Antibody variants against a Thermus DUF7718 protein

The surface this antibody Fv covers on its target, a DUF7718 domain-containing protein from Thermus, is made of strands and a neighbouring helical stretch. The strands contribute several aromatic side chains, a short loop adds a glycine and a proline, and the helical part mixes aliphatic residues with charges of both signs.

Target sequence: MKGFDREEYLEEYGPVRLRTTFYRRGTRMGDWGVQLEWEDPEEGWVWVARYDSAGGKPHRDRNRIAQHEALPLPPDPAEALKAAQEDLRAHLEEYIEAYRAAKAQGRQGW

Starting antibody: VH: EVQLVQSGAEVKKPGESLKISCKGSGYTFIYRPIGWVRQMPGKGLEWMGMIAPGNGKTYYSEKFKVQVTISADKSISTAYLQWSSLKASDTAMYYCARGALANPGAYAYWGQGTLVTVSS VL: DIVMTQTPLSLSVTPGQPASISCRSSQSVADFFFTSQLHWYLQKPGQSPQLLIYEASNRASGVPDRFSGSGSGTDFTLKISRVEAEDVGVYYCMQTLKLPFTFGQGTKVEIK

Folding the sequences together gives this model.
Amino acid sequence: MKGFDREEYLEEYGPVRLRTTFYRRGTRMGDWGVQLEWEDPEEGWVWVARYDSAGGKPHRDRNRIAQHEALPLPPDPAEALKAAQEDLRAHLEEYIEAYRAAKAQGRQGW
Amino acid sequence: EVQLVQSGAEVKKPGESLKISCKGSGYTFIYRPIGWVRQMPGKGLEWMGMIAPGNGKTYYSEKFKVQVTISADKSISTAYLQWSSLKASDTAMYYCARGALANPGAYAYWGQGTLVTVSS
Amino acid sequence: DIVMTQTPLSLSVTPGQPASISCRSSQSVADFFFTSQLHWYLQKPGQSPQLLIYEASNRASGVPDRFSGSGSGTDFTLKISRVEAEDVGVYYCMQTLKLPFTFGQGTKVEIK
């Protein structure tokens, strides 16, 4: 994002953390990403699910499961980022268990 | 469905040790922090600290850091608050709490409280 | 530490009338996303605290719409549009922007 500063914010809850990145210029927000990470006992920190706004069409990726999932998010970038954070926070158990199940089935990560 | 169940009331003398418990159920214990809140008789709420049970990392209010120990046993989904040597000023109600799904800082789930009475 | 100051500390209300409680923080409690990390609780007599409002203005699940929160930065208000007997208790604001988390002193609400 030309003319924008990149910000990164990390929330950590033991073996789980939420990584938020966004670009801003004053109060304006550009591209953003939100990533749920989990400390796998075998592999260390892995990403489990993420939202990415790149290209102006936000999408969700679920590691080992699915890419480029289109989801309804608010059109405003700050509201969309907040909705993505809330989804990952609220469902973190489900996201992690789905990742673990996919890994146990031998599905390859990204 | 989420429940936090605390151990029962305690009557102790100054200098005695004490460990009170908070058992979480209805969610994955190791993925959600547990906070501890003190309420002295007739007084307001004071945040004491919290624990991330998955890796045991603790965060304390400086006021309580040397007075109590926060711990957890993830195998039985239980957090603990512990004193090595109680004082009369430790007489209070102690609550454990867990955050809402949308915001982990907003305590949506509370234990029933453990009354600790310390008198000679 | 961020100091949270509530006013008034005590409030006596005729049933059916509105009530308003102020909470002021010693510094901004807005995060990088301009969300206020400011929450309101009610502790009814003999009970554990219960969450009423999170992030300044969002009602928690099951909370009646007569409760509303507003404010930003350092100044916040909890309003009860029509006080009912069940609303009696002590109301607390709490900030969770910075460790240690801190509560206001509480506002006792009673029925006249």

All structures and effects on binding here are computed rather than measured, and may be mistaken. Antibody residues are marked heavy or light and numbered sequentially along each chain; the others belong to the target. Each trial makes one swap in the parent, the best design up to that point.

Trial 1 makes the swap heavy Y31→V in CDR-H1, where the tyrosine lies against target P15, V16, L92, E93 and I96. The variant is predicted to bind far more weakly and is set aside. It has no reliable bound structure, but valine is probably too short to span a patch running from loop to helix.

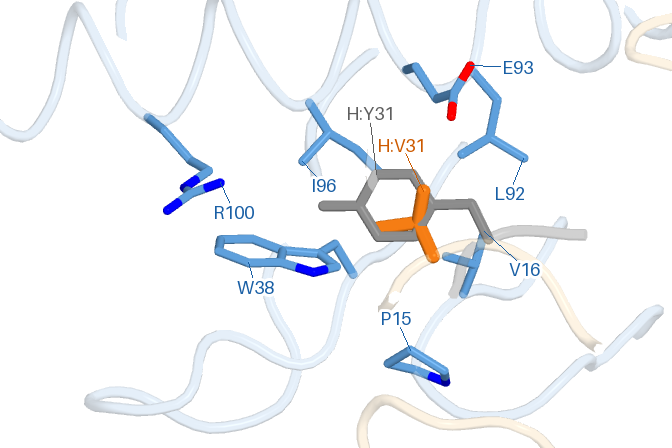
Heavy Y31→V, with the old side chain in gray, the new one in orange, and target residues including P15, V16, L92 and I96 in blue. Throughout, dashed lines are the polar contacts of just the one model drawn; some don't hold up in repeat predictions, and the text doesn't count them.

In CDR-H3, heavy L101 rests on target A90, and trial 2 tries heavy L101→I. This is predicted to be harmful, so the parent stands. The complex is too uncertain to read contacts from, though branching right beside the backbone may be awkward so near the helix.

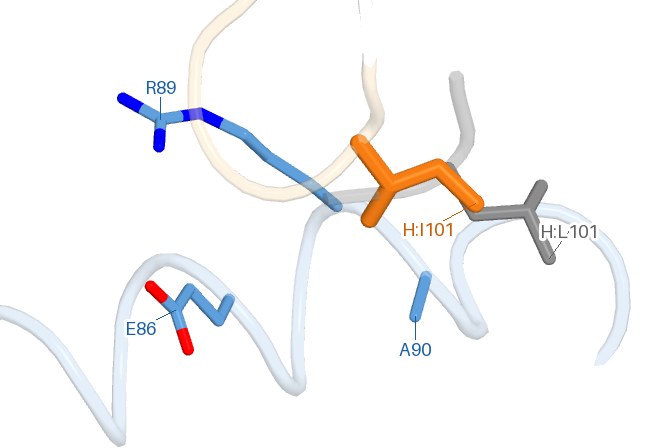
Heavy L101→I beside target E86, R89 and A90.

Trial 3, light N58→T, changes a CDR-L2 asparagine that only grazes target K82. The swap is predicted to be harmless but brings no gain, and it is not kept. Threonine finds no consistent partner on the target, and presumably there is little to lose in so faint a contact.

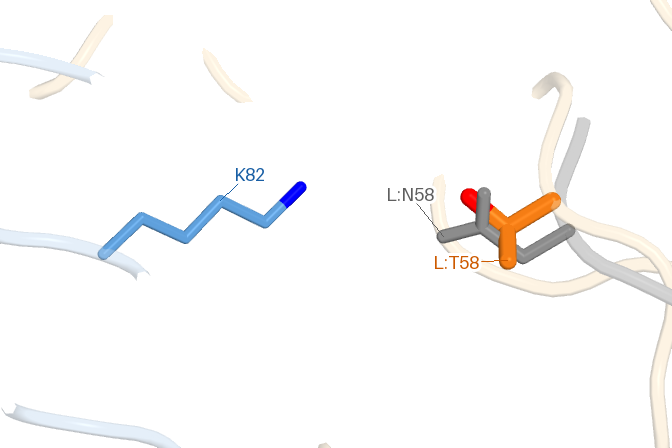
Light N58→T with target K82.

Trial 4 is heavy Y31→L, replacing the ring that covers target P15, V16, L92, E93 and I96. Predicted binding weakens greatly, and the tyrosine stays. The variant cannot be placed with confidence. Since leucine is amply hydrophobic, the patch seems to need something more, perhaps the reach and flat face of a ring.

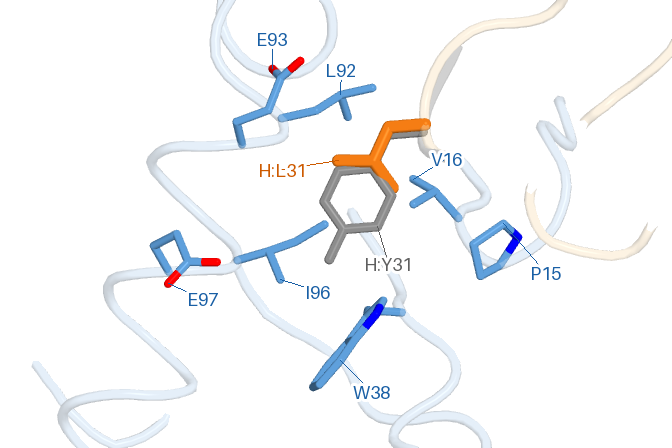
Heavy Y31→L among target P15, V16, W38, L92, E93 and I96.

Trial 5 puts an acid in place of the leucine on target A90, with heavy L101→D. The variant is predicted to bind more tightly and becomes the parent. Aspartate still sits against A90, and their backbones share a hydrogen bond. Elsewhere, light F34 shifts from target T27 to R24. A compact polar side chain may suit this spot because it is more comfortable than leucine wherever water can reach it.

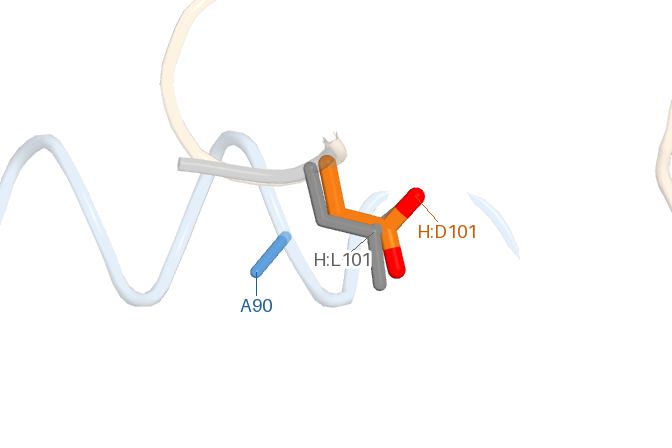
Heavy L101→D next to target A90.

Heavy G54, in CDR-H2, just brushes target P15, and trial 6 gives it a side chain through heavy G54→V. The swap is predicted to be very harmful and is dropped. No dependable structure shows why. Valine may crowd the target's loop, or the antibody's turn may need backbone angles that only glycine adopts easily.

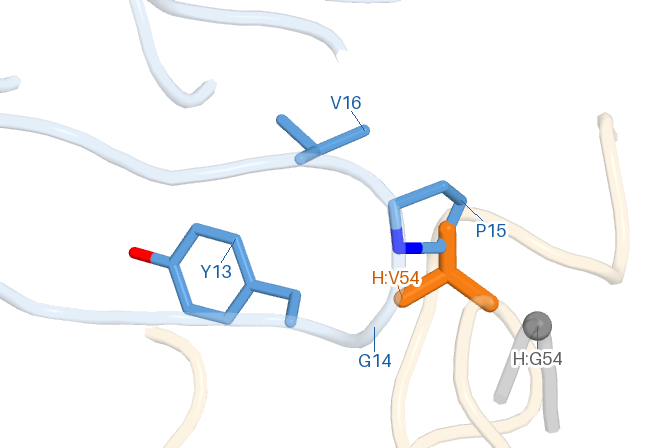
Heavy G54→V laid onto the parent's pose, with target Y13, G14, P15 and V16.

Trial 7 makes light N58→D, at the asparagine that skims target K82. This is predicted to strengthen binding and is carried forward. The carboxylate forms a salt bridge with K82, although it also comes near the like charge of target E86, and light F33 loses contact with target Q85. The attraction apparently outweighs these costs, which would fit with neutral threonine making no difference.

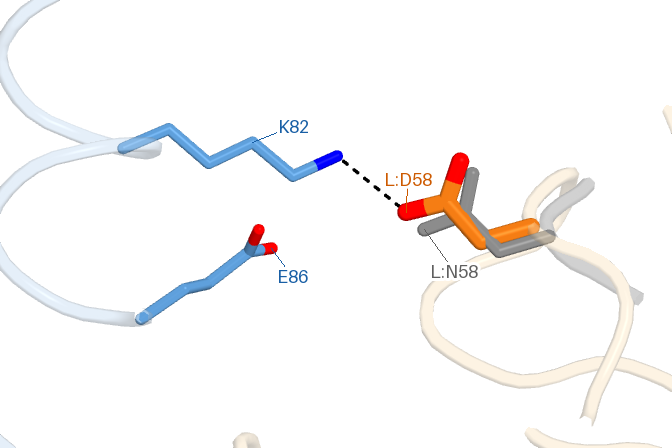
Light N58→D with target K82 and E86.

Trial 8 is heavy R32→Y. This CDR-H1 arginine hydrogen-bonds to the backbone of target R89 and A90, leans on L92 and forms a salt bridge with E93. With tyrosine the antibody is predicted to bind much more weakly, so the parent is unchanged. The bound arrangement is uncertain, but a neutral ring is unlikely to replace a group that supplies both a charge and several hydrogen-bond donors.

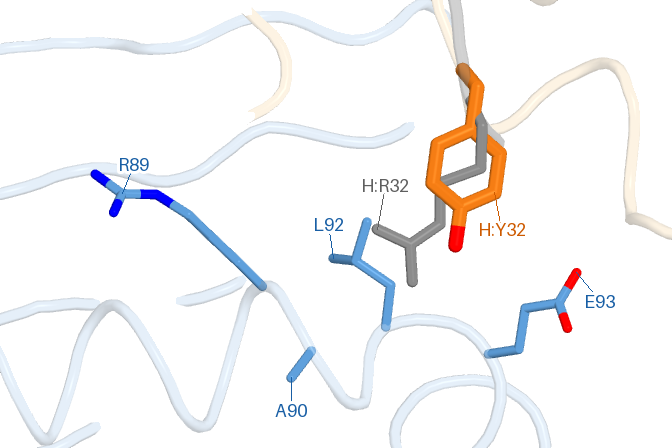
Heavy R32→Y alongside target R89, A90, L92 and E93.

In trial 9, light F33→L removes a CDR-L1 ring that in the current parent touches target Y9, T20, F22 and L81. The swap is predicted to be helpful and gives the next parent. Leucine leaves the strands and settles against target L81 and K82. Its neighbours adjust: light F32 picks up target T20 and a backbone hydrogen bond to R24, while light T35 meets target K82. Light F34 lets go of R24, and light D58 loses both its salt bridge and its closeness to E86. The smaller side chain probably lets the whole loop seat itself better.

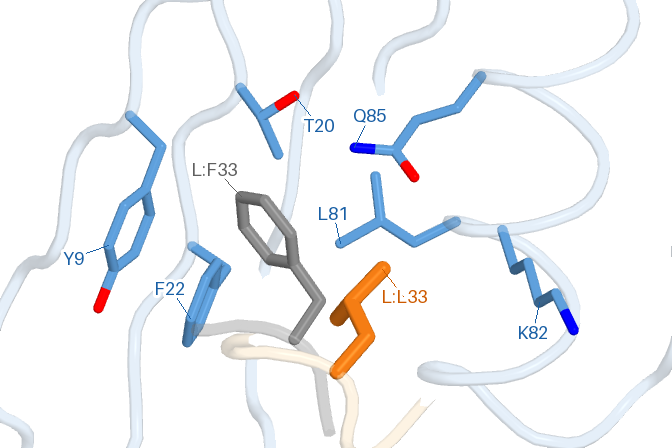
Light F33→L with target Y9, T20, F22, L81, K82 and Q85.

Trial 10, heavy D101→L, restores the starting leucine where aspartate touches target A90 and hydrogen-bonds to it through the backbone. Binding is predicted to be far weaker, and the aspartate is retained. Leucine makes both of the same contacts, so the hydrogen bond cannot be what separates them. Light T35 does come away from target K82, but the contacts hardly explain so large a drop. The cost may lie in leaving a greasy side chain in polar surroundings.

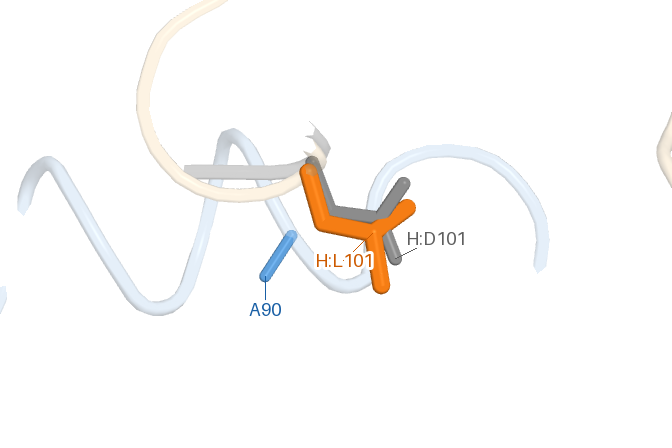
Heavy D101→L next to target A90.

Trial 11 tries heavy R32→H at the arginine that engages target L92, E93 and the backbone of R89 and A90. It is predicted to weaken binding severely and goes no further. There is no trustworthy pose to inspect. Histidine can donate hydrogen bonds, but it is shorter and mostly uncharged, so it probably cannot serve the backbone and the glutamate together.

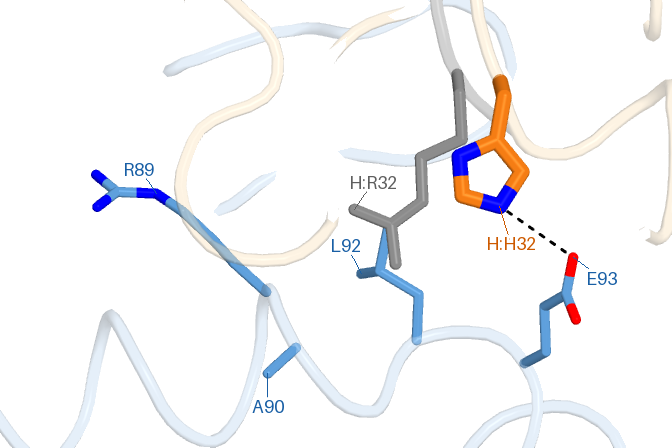
Heavy R32→H alongside target R89, A90, L92 and E93.

With heavy D101→S, trial 12 takes the charge off the residue lying against target A90. Predicted binding is essentially unchanged, and the parent keeps its aspartate. Serine preserves both the packing and the backbone hydrogen bond. Taken with leucine and isoleucine, this suggests that being small and polar matters here, while the negative charge is dispensable.

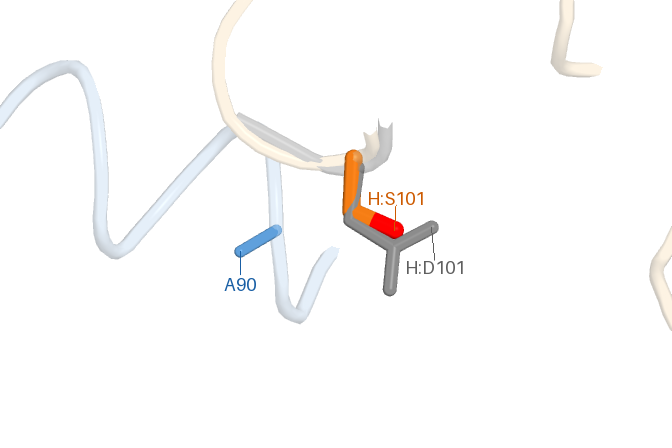
Heavy D101→S next to target A90.

Trial 13 is heavy Y31→R. In this parent the tyrosine touches target W38 as well as P15, V16, L92, E93 and I96. Arginine is predicted to be highly harmful and is not adopted. Its contacts cannot be assigned reliably. It has ample length, but would likely bring a charge into a largely nonpolar patch.

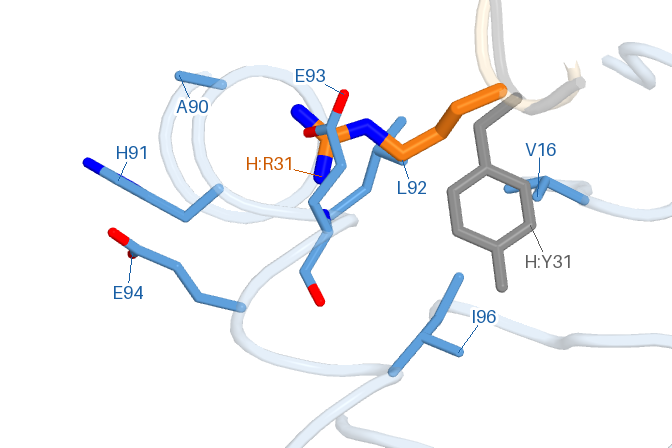
Heavy Y31→R laid onto the parent's pose, near target residues including V16, L92, E93 and I96.

Trial 14 offers that same patch a flexible, nonpolar side chain in place of the ring, heavy Y31→M. The variant is predicted to bind more weakly, though the loss is less severe than with the other replacements, and tyrosine remains. Methionine holds on to target V16, L92, E93 and I96 but misses P15 and W38, and heavy A52 loses its contact with target Y13. It seems able to imitate only part of the ring's coverage.

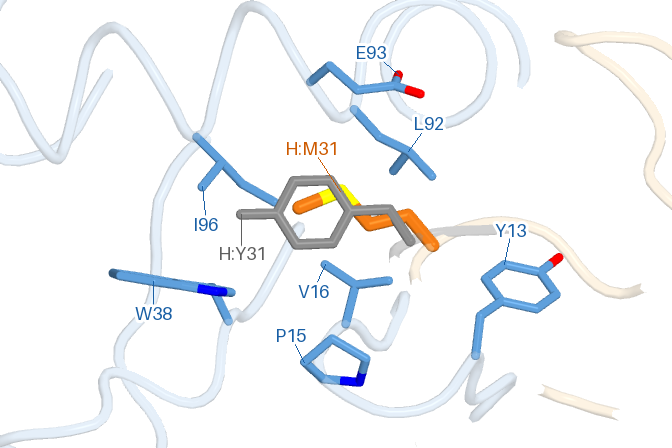
Heavy Y31→M with target Y13, P15, V16, W38, L92, E93 and I96.

Heavy P33 sits against the ring of target Y13, and trial 15 makes heavy P33→S. The swap is predicted to weaken binding, so proline is kept. Serine scarcely reaches Y13. Lost packing is the likely cause, perhaps together with a looser CDR-H1 backbone.

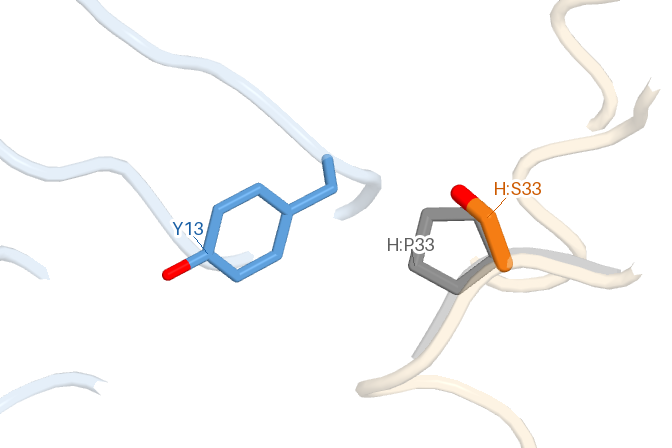
Heavy P33→S beside target Y13.

Trial 16 adds a hydroxyl with light F32→Y. The phenylalanine lies against target Y9, T20 and F22 and has a backbone hydrogen bond to R24. This variant is predicted to bind more tightly and replaces the parent. Tyrosine gives up T20, keeps the other contacts and gains a hydrogen bond to target Q85. The benefit probably comes from tying the helix to a ring already seated on the strands.

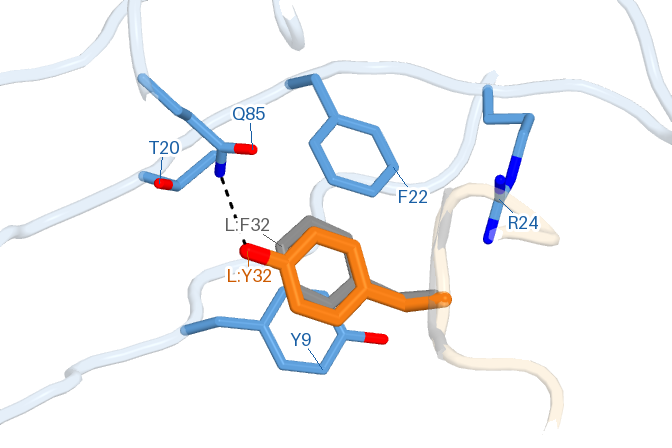
Light F32→Y with target Y9, T20, F22, R24 and Q85.

The best design of the series is the one from trial 16, which combines heavy L101→D with light F32→Y/F33→L/N58→D. It is predicted to bind far more tightly than the starting antibody, and its interface is modelled with confidence.

Its sequence: VH: EVQLVQSGAEVKKPGESLKISCKGSGYTFIYRPIGWVRQMPGKGLEWMGMIAPGNGKTYYSEKFKVQVTISADKSISTAYLQWSSLKASDTAMYYCARGADANPGAYAYWGQGTLVTVSS VL: DIVMTQTPLSLSVTPGQPASISCRSSQSVADYLFTSQLHWYLQKPGQSPQLLIYEASDRASGVPDRFSGSGSGTDFTLKISRVEAEDVGVYYCMQTLKLPFTFGQGTKVEIK

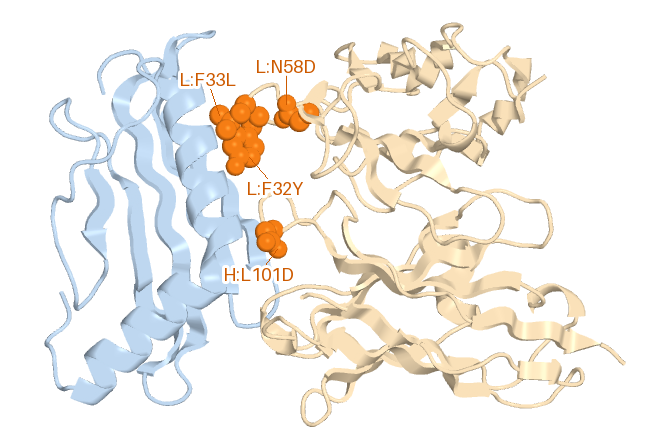
The whole final complex, with the target in pale blue, the antibody in pale orange, and the side chains that differ from the start as orange spheres.

On this target, the predictions favor an interface anchored by CDR-H1. Heavy 31 does best with tyrosine, which spreads over target P15, V16, L92, E93 and I96 and, in the final model, also packs against and hydrogen-bonds to W38. Heavy 32 favors arginine, pairing with target E93 while gripping the backbone at R89, and heavy 33 favors proline against target Y13. In CDR-H3, heavy 101 is best small and polar beside target A90, with aspartate and serine about equal.

On the light chain, they favor tyrosine at light 32, linking target Y9 and F22 to Q85, and leucine over phenylalanine at light 33, against target L81 and K82. Aspartate at light 58 is a less certain preference, since its salt bridge is absent from the final model, where light E55 still pairs with target K82. The changes to avoid, by these predictions, are aliphatic residues, methionine or arginine at heavy 31, tyrosine or histidine at heavy 32, serine at heavy 33, valine for the glycine at heavy 54, and a branched hydrophobic side chain at heavy 101.